# Side-chain replacements in a minibinder against an Imm51 family immunity protein

The starting design is a 93-residue minibinder that lays its second and third helices across the strands and neighbouring loops of its target, an Imm51 family immunity protein from an uncultured Oscillibacter species. All structures are computed, and the binding effects estimated from them have not been tested by experiment.

Target sequence: MADYVSVFTCKNKVSLMLQASDGTVMALGEKLGALCPDAYMNGYNWEALLRYYLEKHAPDILEGMDPDPEADMYETHWPLTPENEAKAKRFEEIIRSLVEHEEELCRLVQEEGGEIEWD

Starting design: SRPPTPEELRRDEAAYRYLAQEIRELAAGVAQAGNDKQAIAQLQDRVLDLMEQIKAARRATRSPVFSAAFLSLLVDLIHLAQVLERLEAAANQ

Predicted complex (target, then binder):
Amino acid sequence: MADYVSVFTCKNKVSLMLQASDGTVMALGEKLGALCPDAYMNGYNWEALLRYYLEKHAPDILEGMDPDPEADMYETHWPLTPENEAKAKRFEEIIRSLVEHEEELCRLVQEEGGEIEWD
Amino acid sequence: SRPPTPEELRRDEAAYRYLAQEIRELAAGVAQAGNDKQAIAQLQDRVLDLMEQIKAARRATRSPVFSAAFLSLLVDLIHLAQVLERLEAAANQ
């Protein structure tokens, strides 16, 4: 069973990767796109949506974050510290919850999609 | 959005075979590293290098089949990074 989100450490970084092309994640992305024309939900759109979400619900996770999205993958990094390792794990849990409980992102995109800087 | 040419597909296949072999060799090294801190660090360097090469191959391919294949290799590398993380923690006890 493929896992759509992972946290790993290597050398001096802790990283999180979200597979935007995973079947489960893509199915959610298609629902979001149906609700908001700018939500193509490639890796760049996932970065924009997740940044917006974190700004409202867990802004501490954004501190020190260095995002590196691609067309079919969202990836982000922090310098490796115990604090940032915990941020990465919390972010992983947040993403799993958002994917498992699709209604929250659907509502957010439907009601606030116009406020998101999709790029 | 044009389909890949036969030459582009041959290049994708060659890149995939190379990267898959490098990952198999890396996995063997990880299995043999034990608590050797220098070996663990060298393997971690190799993980980072291979991740960048895979990302470059994914950006270069026009084939959805090879894009998915390269992503599968990246997932394998993430798993190896996680094994190395555990070995590093154990070696530092």
């Amino acid at each position: 069973m493929a896992d759509y989100v992972s946290v790993f450490t290597c050398k001096n970084k802790v990283s999180l990767m979200l597979q935007a092309s995973d079947g489960t994640v893509m199915a959610l992305g298609e629902k979001l796109g149906a609700l908001c024309p700018d939500a193509y939900m490639n890796g760049y759109n996932w970065e924009a949506l997740l940044r917006y979400y974190l700004e409202k619900h867990a802004p501490d996770i954004l501190e020190g974050m260095d995002p590196d999205p691609e067309a079919d993958m969202y990836e982000t990094h922090w310098p490796l510290t115990p604090e940032n390792e915990a941020k990465a794990k919390r972010f992983e849990e947040i993403i799993r919850s958002l994917v498992e409980h699709e209604e929250e992102l659907c509502r957010l995109v439907q009601e606030e999609g116009g406020e998101i800087e999709w790029d | 959005s044009r389909p890949p040419t036969p030459e582009e597909l041959r290049r994708d296949e060659a890149a995939y075979r190379y990267l898959a072999q490098e990952i198999r060799e890396l996995a063997a090294g990880v299995a043999q590293a034990g608590n050797d801190k220098q070996a663990i660090a060298q393997l971690q360097d190799r993980v980072l290098d291979l991740m960048e090469q895979i990302k470059a191959a994914r950006r270069a391919t026009r084939s959805p089949v090879f894009s998915a294949a390269f992503l599968s290799l990246l997932v394998d590398l993430i798993h190896l990074a996680q094994v190395l993380e555990r070995l590093e923690a154990a070696a530092n006890q």

Residues belong to the binder unless marked as the target's. On helix 2, Ala41, Gln44, Asp45, Val47 and Leu48 gather around target Cys10 and Lys11, and Met51 rests on target Phe8. Further along, Lys55, Arg58 and Arg59 form salt bridges with target Glu75, Asp72 and Glu70, respectively. On helix 3, Leu74 and Ile78 cover a hydrophobic patch made of target Phe8, Met17 and Met73. Gln82 hydrogen-bonds to the backbone of target Val7, and Glu85 to target Thr9.

## Trial 1: Positions 55 and 78

With tyrosine in place of Lys55 and tryptophan in place of Ile78, the design is predicted to bind far worse. The first replacement removes the charge paired with target Glu75, and the second may be too bulky for the space over target Phe8 and Met17. The variant cannot be placed reliably on the target, so its contacts are unknown. The starting design remains the running best.

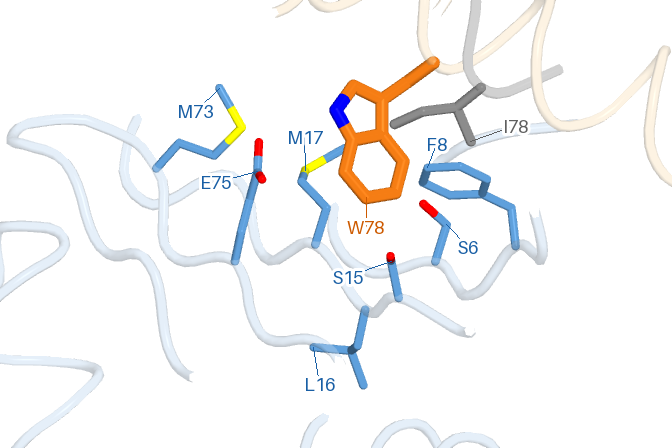
Tryptophan (orange) in place of Ile78 (gray), with target residues including Phe8, Met17 and Met73 in blue. Only one of the repeated predictions is pictured each time, with dashes for its possible hydrogen bonds; the discussion ignores those that don't recur across predictions.

## Trial 2: Positions 44, 71 and 74

Phenylalanine in place of Gln44, valine in place of Leu71 and glutamine in place of Leu74 make the modelled interaction weaker. No dependable binding arrangement emerges. Leu74 had covered target Met17 and Met73, which a polar amide may suit poorly, but the other replacements could also contribute. None is kept.

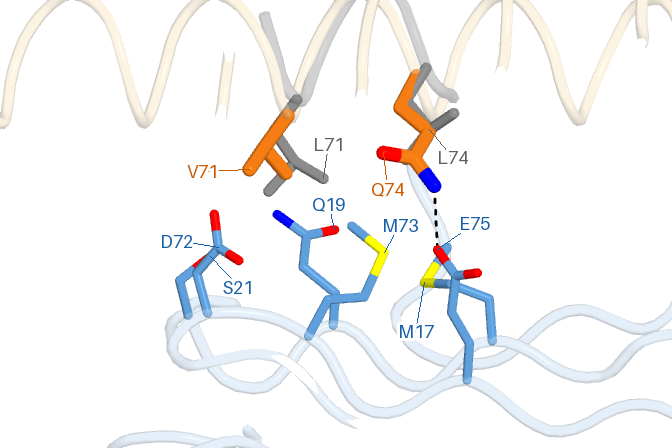
Valine in place of Leu71 and glutamine in place of Leu74, with target Met17, Gln19 and Met73.

## Trial 3: Positions 59, 71 and 85

Glutamate in place of Arg59, with glutamine in place of both Leu71 and Glu85, leaves predicted binding about the same. Position 59 loses its salt bridge to target Glu70, but Lys55 picks up that partner. Gln71 settles against target Gln19, while Gln85 sheds both the hydrogen bond to target Thr9 and a like charge near target Glu85. Gains and losses plausibly cancel, and the running best is unchanged.

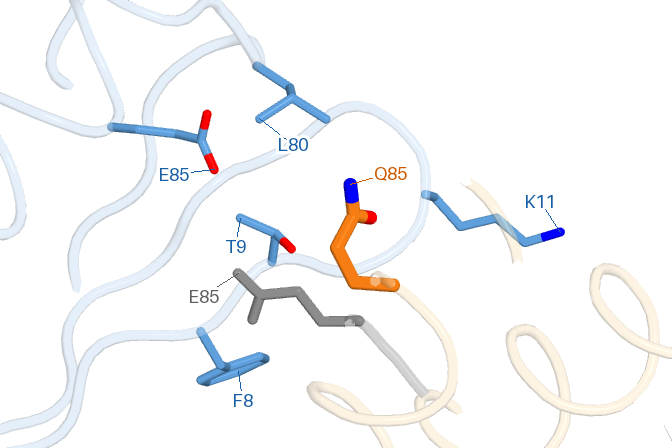
Glutamine in place of binder Glu85, with target Thr9 and Glu85.

## Trial 4: Positions 41 and 74

Aspartate in place of Ala41 and tyrosine in place of Leu74 make the modelled interaction much stronger. Asp41 keeps the backbone hydrogen bond to target Lys11 and adds a salt bridge to it. Tyr74 lies against target Met73 and Glu75 and hydrogen-bonds to the glutamate. A ring tipped with a hydroxyl seems well matched to this border between nonpolar and acidic surface, although the two replacements share the credit. Both enter the running best.

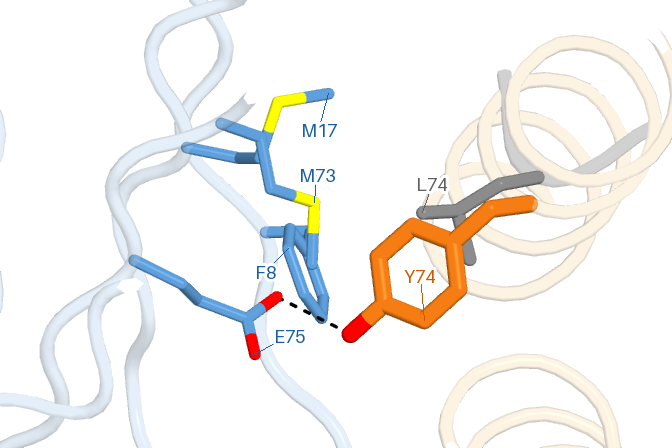
Tyrosine in place of Leu74, with target Met17, Met73 and Glu75.

## Trial 5: Positions 41, 45 and 74

A variant with asparagine in place of Asp41 and threonine in place of both Asp45 and Tyr74 is less likely to bind, by the model. The salt bridges to target Lys11 become hydrogen bonds from neutral residues. The short Thr74 only grazes target Met73 and no longer reaches target Glu75. Lost charge and lost reach may both matter, and the variant is set aside.

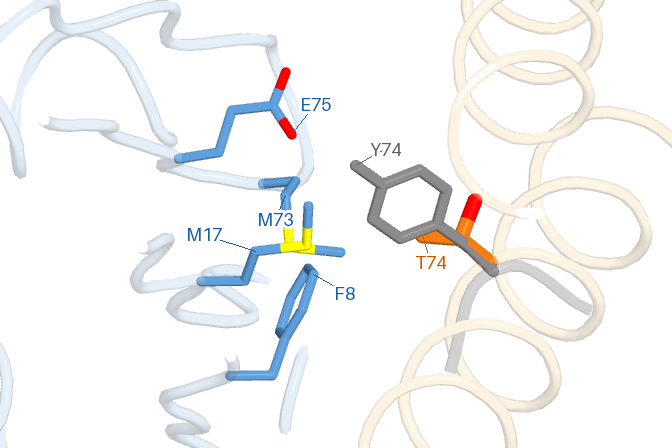
Threonine in place of Tyr74, with target Met73 and Glu75.

## Trial 6: Positions 41, 78 and 85

Tyrosine in place of Asp41, phenylalanine in place of Ile78 and asparagine in place of Glu85 are predicted to weaken binding greatly. The modelled complex is too uncertain for its contacts to be read. Position 41 gives up the charge facing target Lys11, and an aromatic ring at 78 may again crowd target Phe8 and Met17. The running best stands.

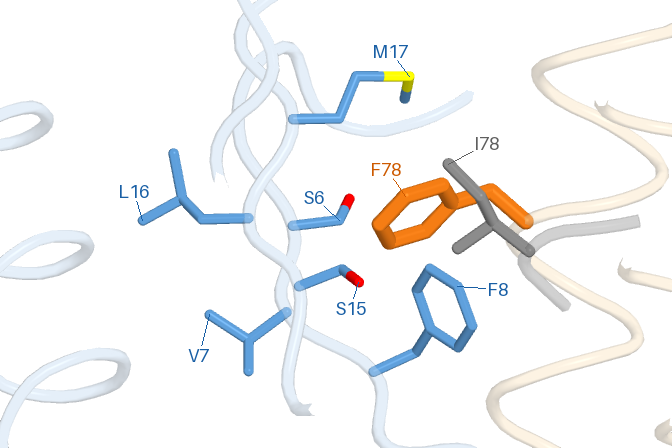
Phenylalanine in place of Ile78, with target Ser6, Phe8 and Met17.

## Trial 7: Positions 48, 72 and 74

The combination of valine in place of Leu48, methionine in place of Ser72 and arginine in place of Tyr74 is far inferior by the score and is dropped. The shorter Val48 scarcely reaches target Cys10 and Lys11, and position 72 has no lasting target contact in either form. Arg74 pairs with target Glu75, but Lys55 loses that partner and Arg59 loses target Glu70. The new salt bridge may therefore come at the expense of existing ones.

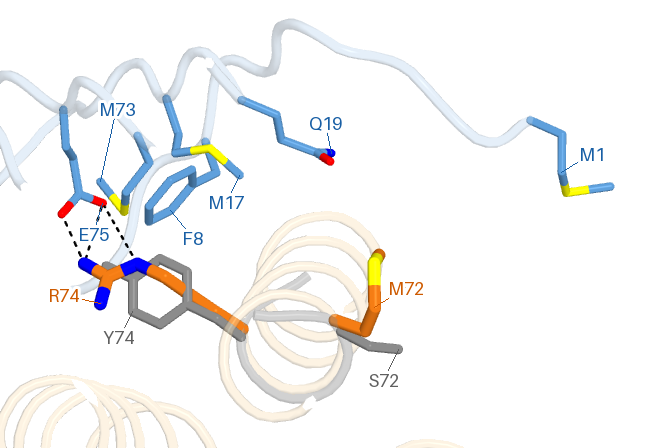
Arginine in place of Tyr74 and methionine in place of Ser72, with target Met17, Met73 and Glu75.

## Trial 8: Positions 41 and 75

With arginine in place of Asp41 and methionine in place of Val75, the design is predicted to bind worse. Met75 reaches target Met17, which valine only brushed. Arg41, however, sets a positive charge beside target Lys11, and Arg58 loses a salt bridge to target Glu70. The electrostatic cost probably outweighs the added packing, and neither replacement is retained.

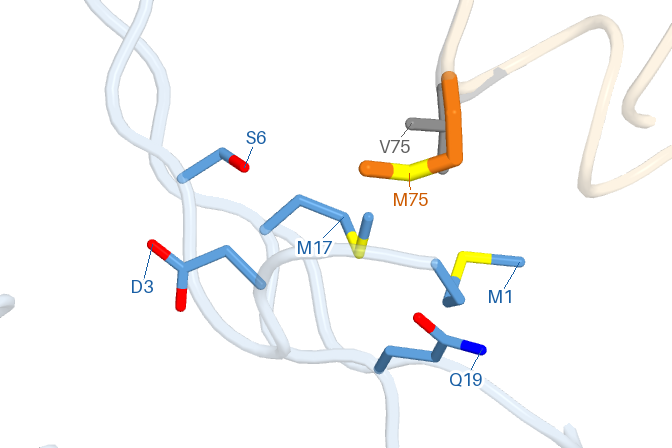
Methionine in place of Val75, with target Met17 and Gln19.

## Trial 9: Positions 45 and 85

Glutamate in place of Asp45 and arginine in place of Glu85 make little difference to predicted binding. Glu45 preserves the salt bridge to target Lys11, and Arg85 pairs with target Glu85 while still hydrogen-bonding to target Thr9. That gain is perhaps offset elsewhere, as Asp41 loses its backbone hydrogen bond and Arg58 parts from target Glu70. The running best stays the same.

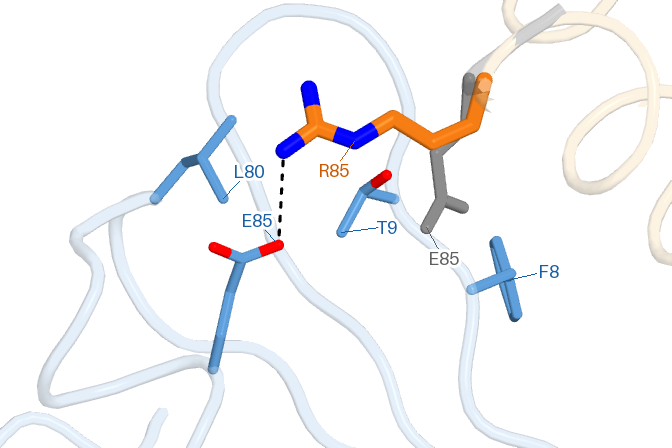
Arginine in place of binder Glu85, with target Thr9 and Glu85.

## Trial 10: Position 58

Leucine in place of Arg58 is predicted to strengthen binding. Salt bridges to target Glu70 and Asp72 give way to glancing contact with target Asp72 and Met73. Elsewhere, Tyr74 gains packing against target Met17, and Val47 leaves target Cys10. These contacts do not readily explain the improvement, but it belongs to this replacement alone. Leu58 is carried forward.

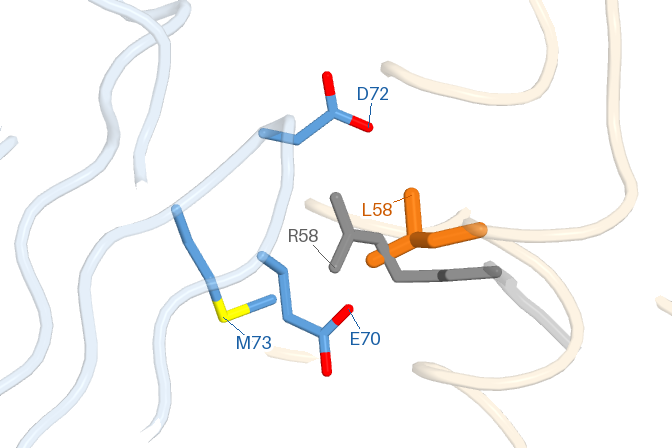
Leucine in place of Arg58, with target Glu70, Asp72 and Met73.

## Trial 11: Positions 81 and 85

With methionine in place of Ala81 and arginine in place of Glu85, the modelled interaction gets weaker. Met81 reaches target Cys10, and Arg85 hydrogen-bonds to target Thr9, this time without a salt bridge. Packing is lost between Leu48 and target Lys11 and between Tyr74 and target Glu75, suggesting that the larger side chains shift the fit. Both replacements are discarded.

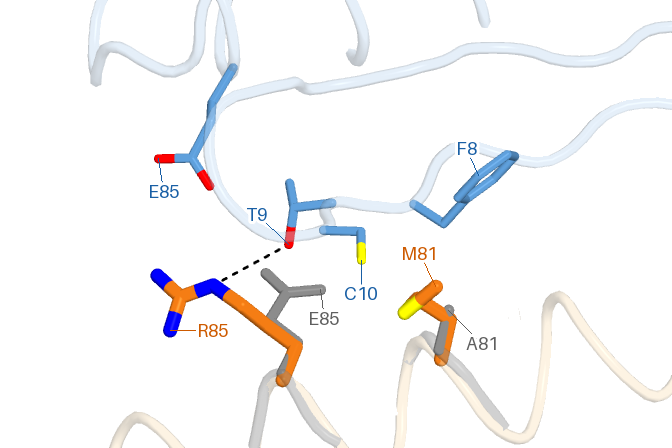
Arginine in place of Glu85 and methionine in place of Ala81, with target Phe8, Thr9 and Cys10.

## Trial 12: Positions 71, 85 and 89

Methionine in place of Leu71, asparagine in place of Glu85 and isoleucine in place of Ala89 give a design that is superior by the score. Leucine had come to rest on target Gln19 and Met73, and the longer, flexible methionine also reaches target Met17 and Asp72. Asn85 stays against target Thr9, without the hydrogen bond or the like charge near target Glu85. Ile89 makes no consistent target contact. Broader packing and reduced repulsion may both help, and all three replacements join the running best.

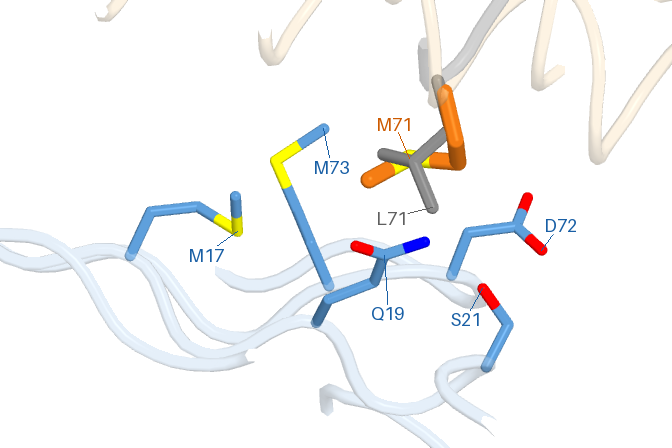
Methionine in place of Leu71, with target Met17, Gln19, Asp72 and Met73.

## Trial 13: Positions 74 and 79

Leucine in place of Tyr74 and glutamine in place of His79 leave the design less likely to bind, by the model. Leu74 keeps contact with target Met73 but loses target Met17 and Glu75, including the hydrogen bond. Neither residue at 79 engages the target steadily, so losing the tyrosine is the likelier cause. The running best keeps Tyr74 and His79.

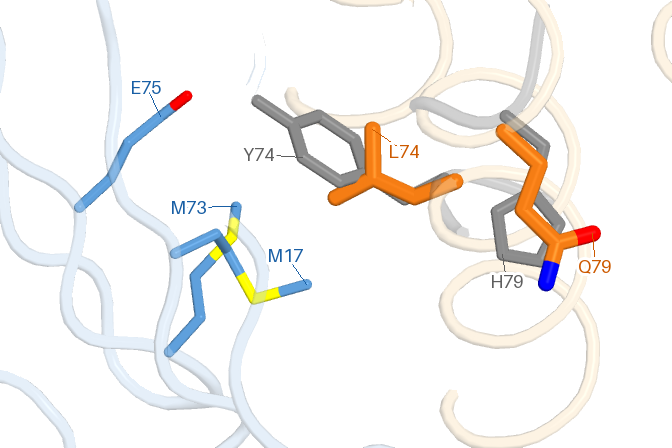
Leucine in place of Tyr74 and glutamine in place of His79, with target Met17, Met73 and Glu75.

## Trial 14: Positions 45, 58 and 59

A design with proline in place of Asp45, serine in place of Leu58 and leucine in place of Arg59 is predicted to bind much worse and is not kept. Ser58 and Ser67 hydrogen-bond to target Asp72, but the salt bridges to target Lys11 and Glu70 disappear. Proline lacks the backbone NH that a helix relies on, and a local distortion could explain why the unchanged Asp41 also loses its bonds to target Lys11.

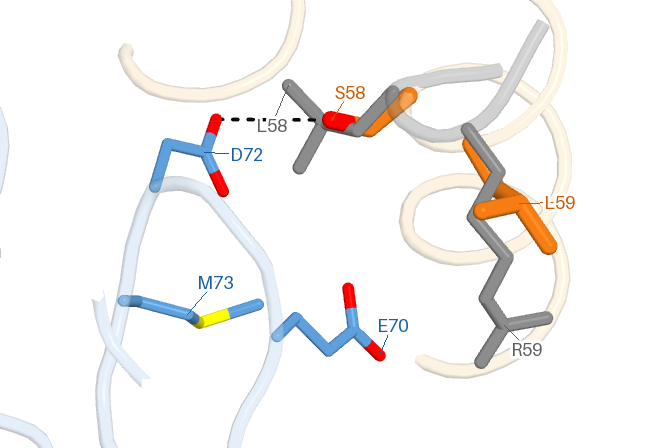
Serine in place of Leu58 and leucine in place of Arg59, with target Glu70, Asp72 and Met73.

## Trial 15: Position 82

Lysine in place of Gln82 leaves the modelled interaction essentially unchanged. Lysine still lies against target Phe8, although the hydrogen bond to the backbone of target Val7 goes, as does the contact between Ile78 and target Ser6. That hydrogen bond thus appears dispensable. Gln82 stays in the running best.

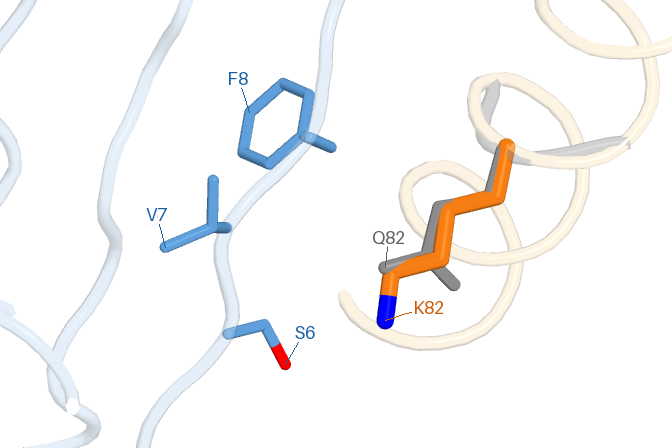
Lysine in place of Gln82, with target Ser6, Val7 and Phe8.

## Trial 16: Positions 51 and 71

Tryptophan in place of Met51 and isoleucine in place of Met71 are predicted to weaken binding sharply. Trp51 touches target Cys10 as well as target Phe8, while the shorter Ile71 loses target Met17. Lys55 and Leu58 also lose their packing against target Glu70 and Asp72, possibly because the large indole displaces helix 2. Neither replacement is adopted.

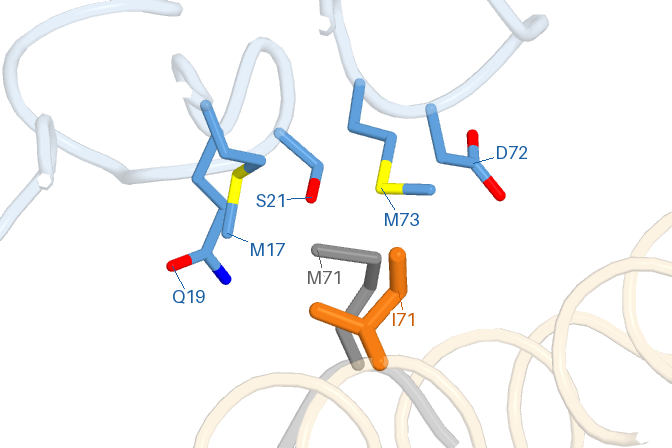
Isoleucine in place of Met71, with target Met17, Gln19 and Met73.

## Trial 17: Positions 44, 75 and 82

With tryptophan in place of Gln44, isoleucine in place of Val75 and methionine in place of Gln82, the modelled interaction gets much weaker. The replaced positions keep their contacts, apart from the hydrogen bond to target Val7 that seemed dispensable in trial 15. Elsewhere, Asp41 loses its backbone hydrogen bond, Tyr74 leaves target Met17, and Ile78 leaves target Ser6. The binder may sit differently, but the contacts identify no single cause. The variant is set aside.

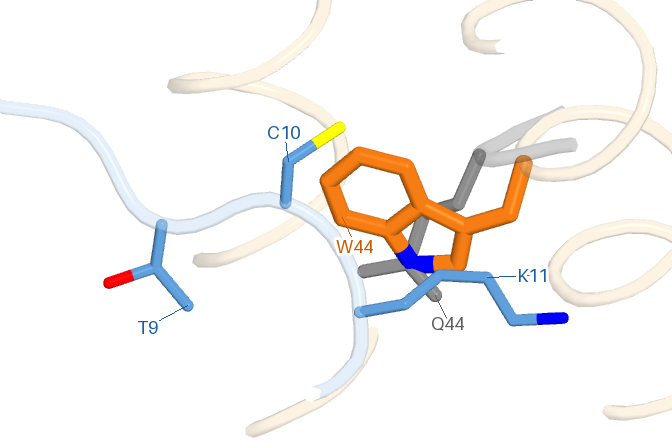
Tryptophan in place of Gln44, with target Thr9, Cys10 and Lys11.

## The final design and what the target favors

The best design overall is that of trial 12, which is predicted to bind far better than the start. It carries Asp41, Leu58, Met71, Tyr74, Asn85 and Ile89.

Final design: SRPPTPEELRRDEAAYRYLAQEIRELAAGVAQAGNDKQAIDQLQDRVLDLMEQIKAALRATRSPVFSAAFMSLYVDLIHLAQVLNRLEIAANQ

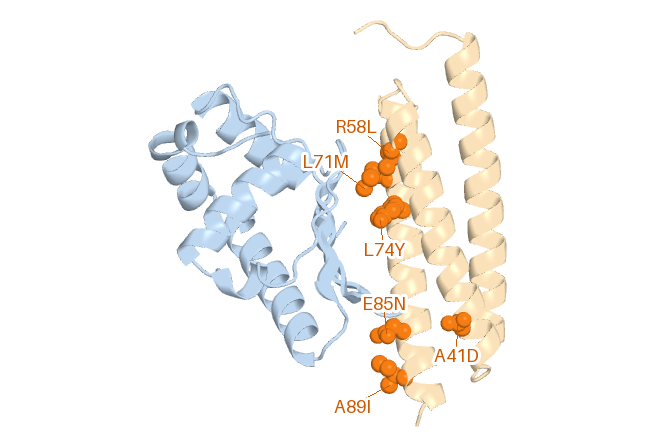
The final complex, with the target in pale blue, the binder in pale orange and the side chains that differ from the start as orange spheres.

Around target Cys10 and Lys11, the predictions favor acidic side chains at binder positions 41 and 45, with Gln44 and Leu48 packed alongside. Over the target's hydrophobic patch, they favor medium-sized nonpolar residues at 51 and 78, a flexible methionine at 71, and a tyrosine at 74 that can also hydrogen-bond to target Glu75. Along the acidic edge, the best design pairs Lys55 with target Asp68 and Glu75, and Arg59 with target Glu70, yet leucine is preferred to arginine at 58. Positions 82 and 85 appear to tolerate more than one polar side chain.

The predictions disfavor designs with aromatic bulk at 44, 51 or 78, a neutral or positive residue at 41, proline at 45, a shorter side chain at 48, or any of the tested alternatives to tyrosine at 74. Each of these was tried alongside other replacements, so its individual cost remains an inference.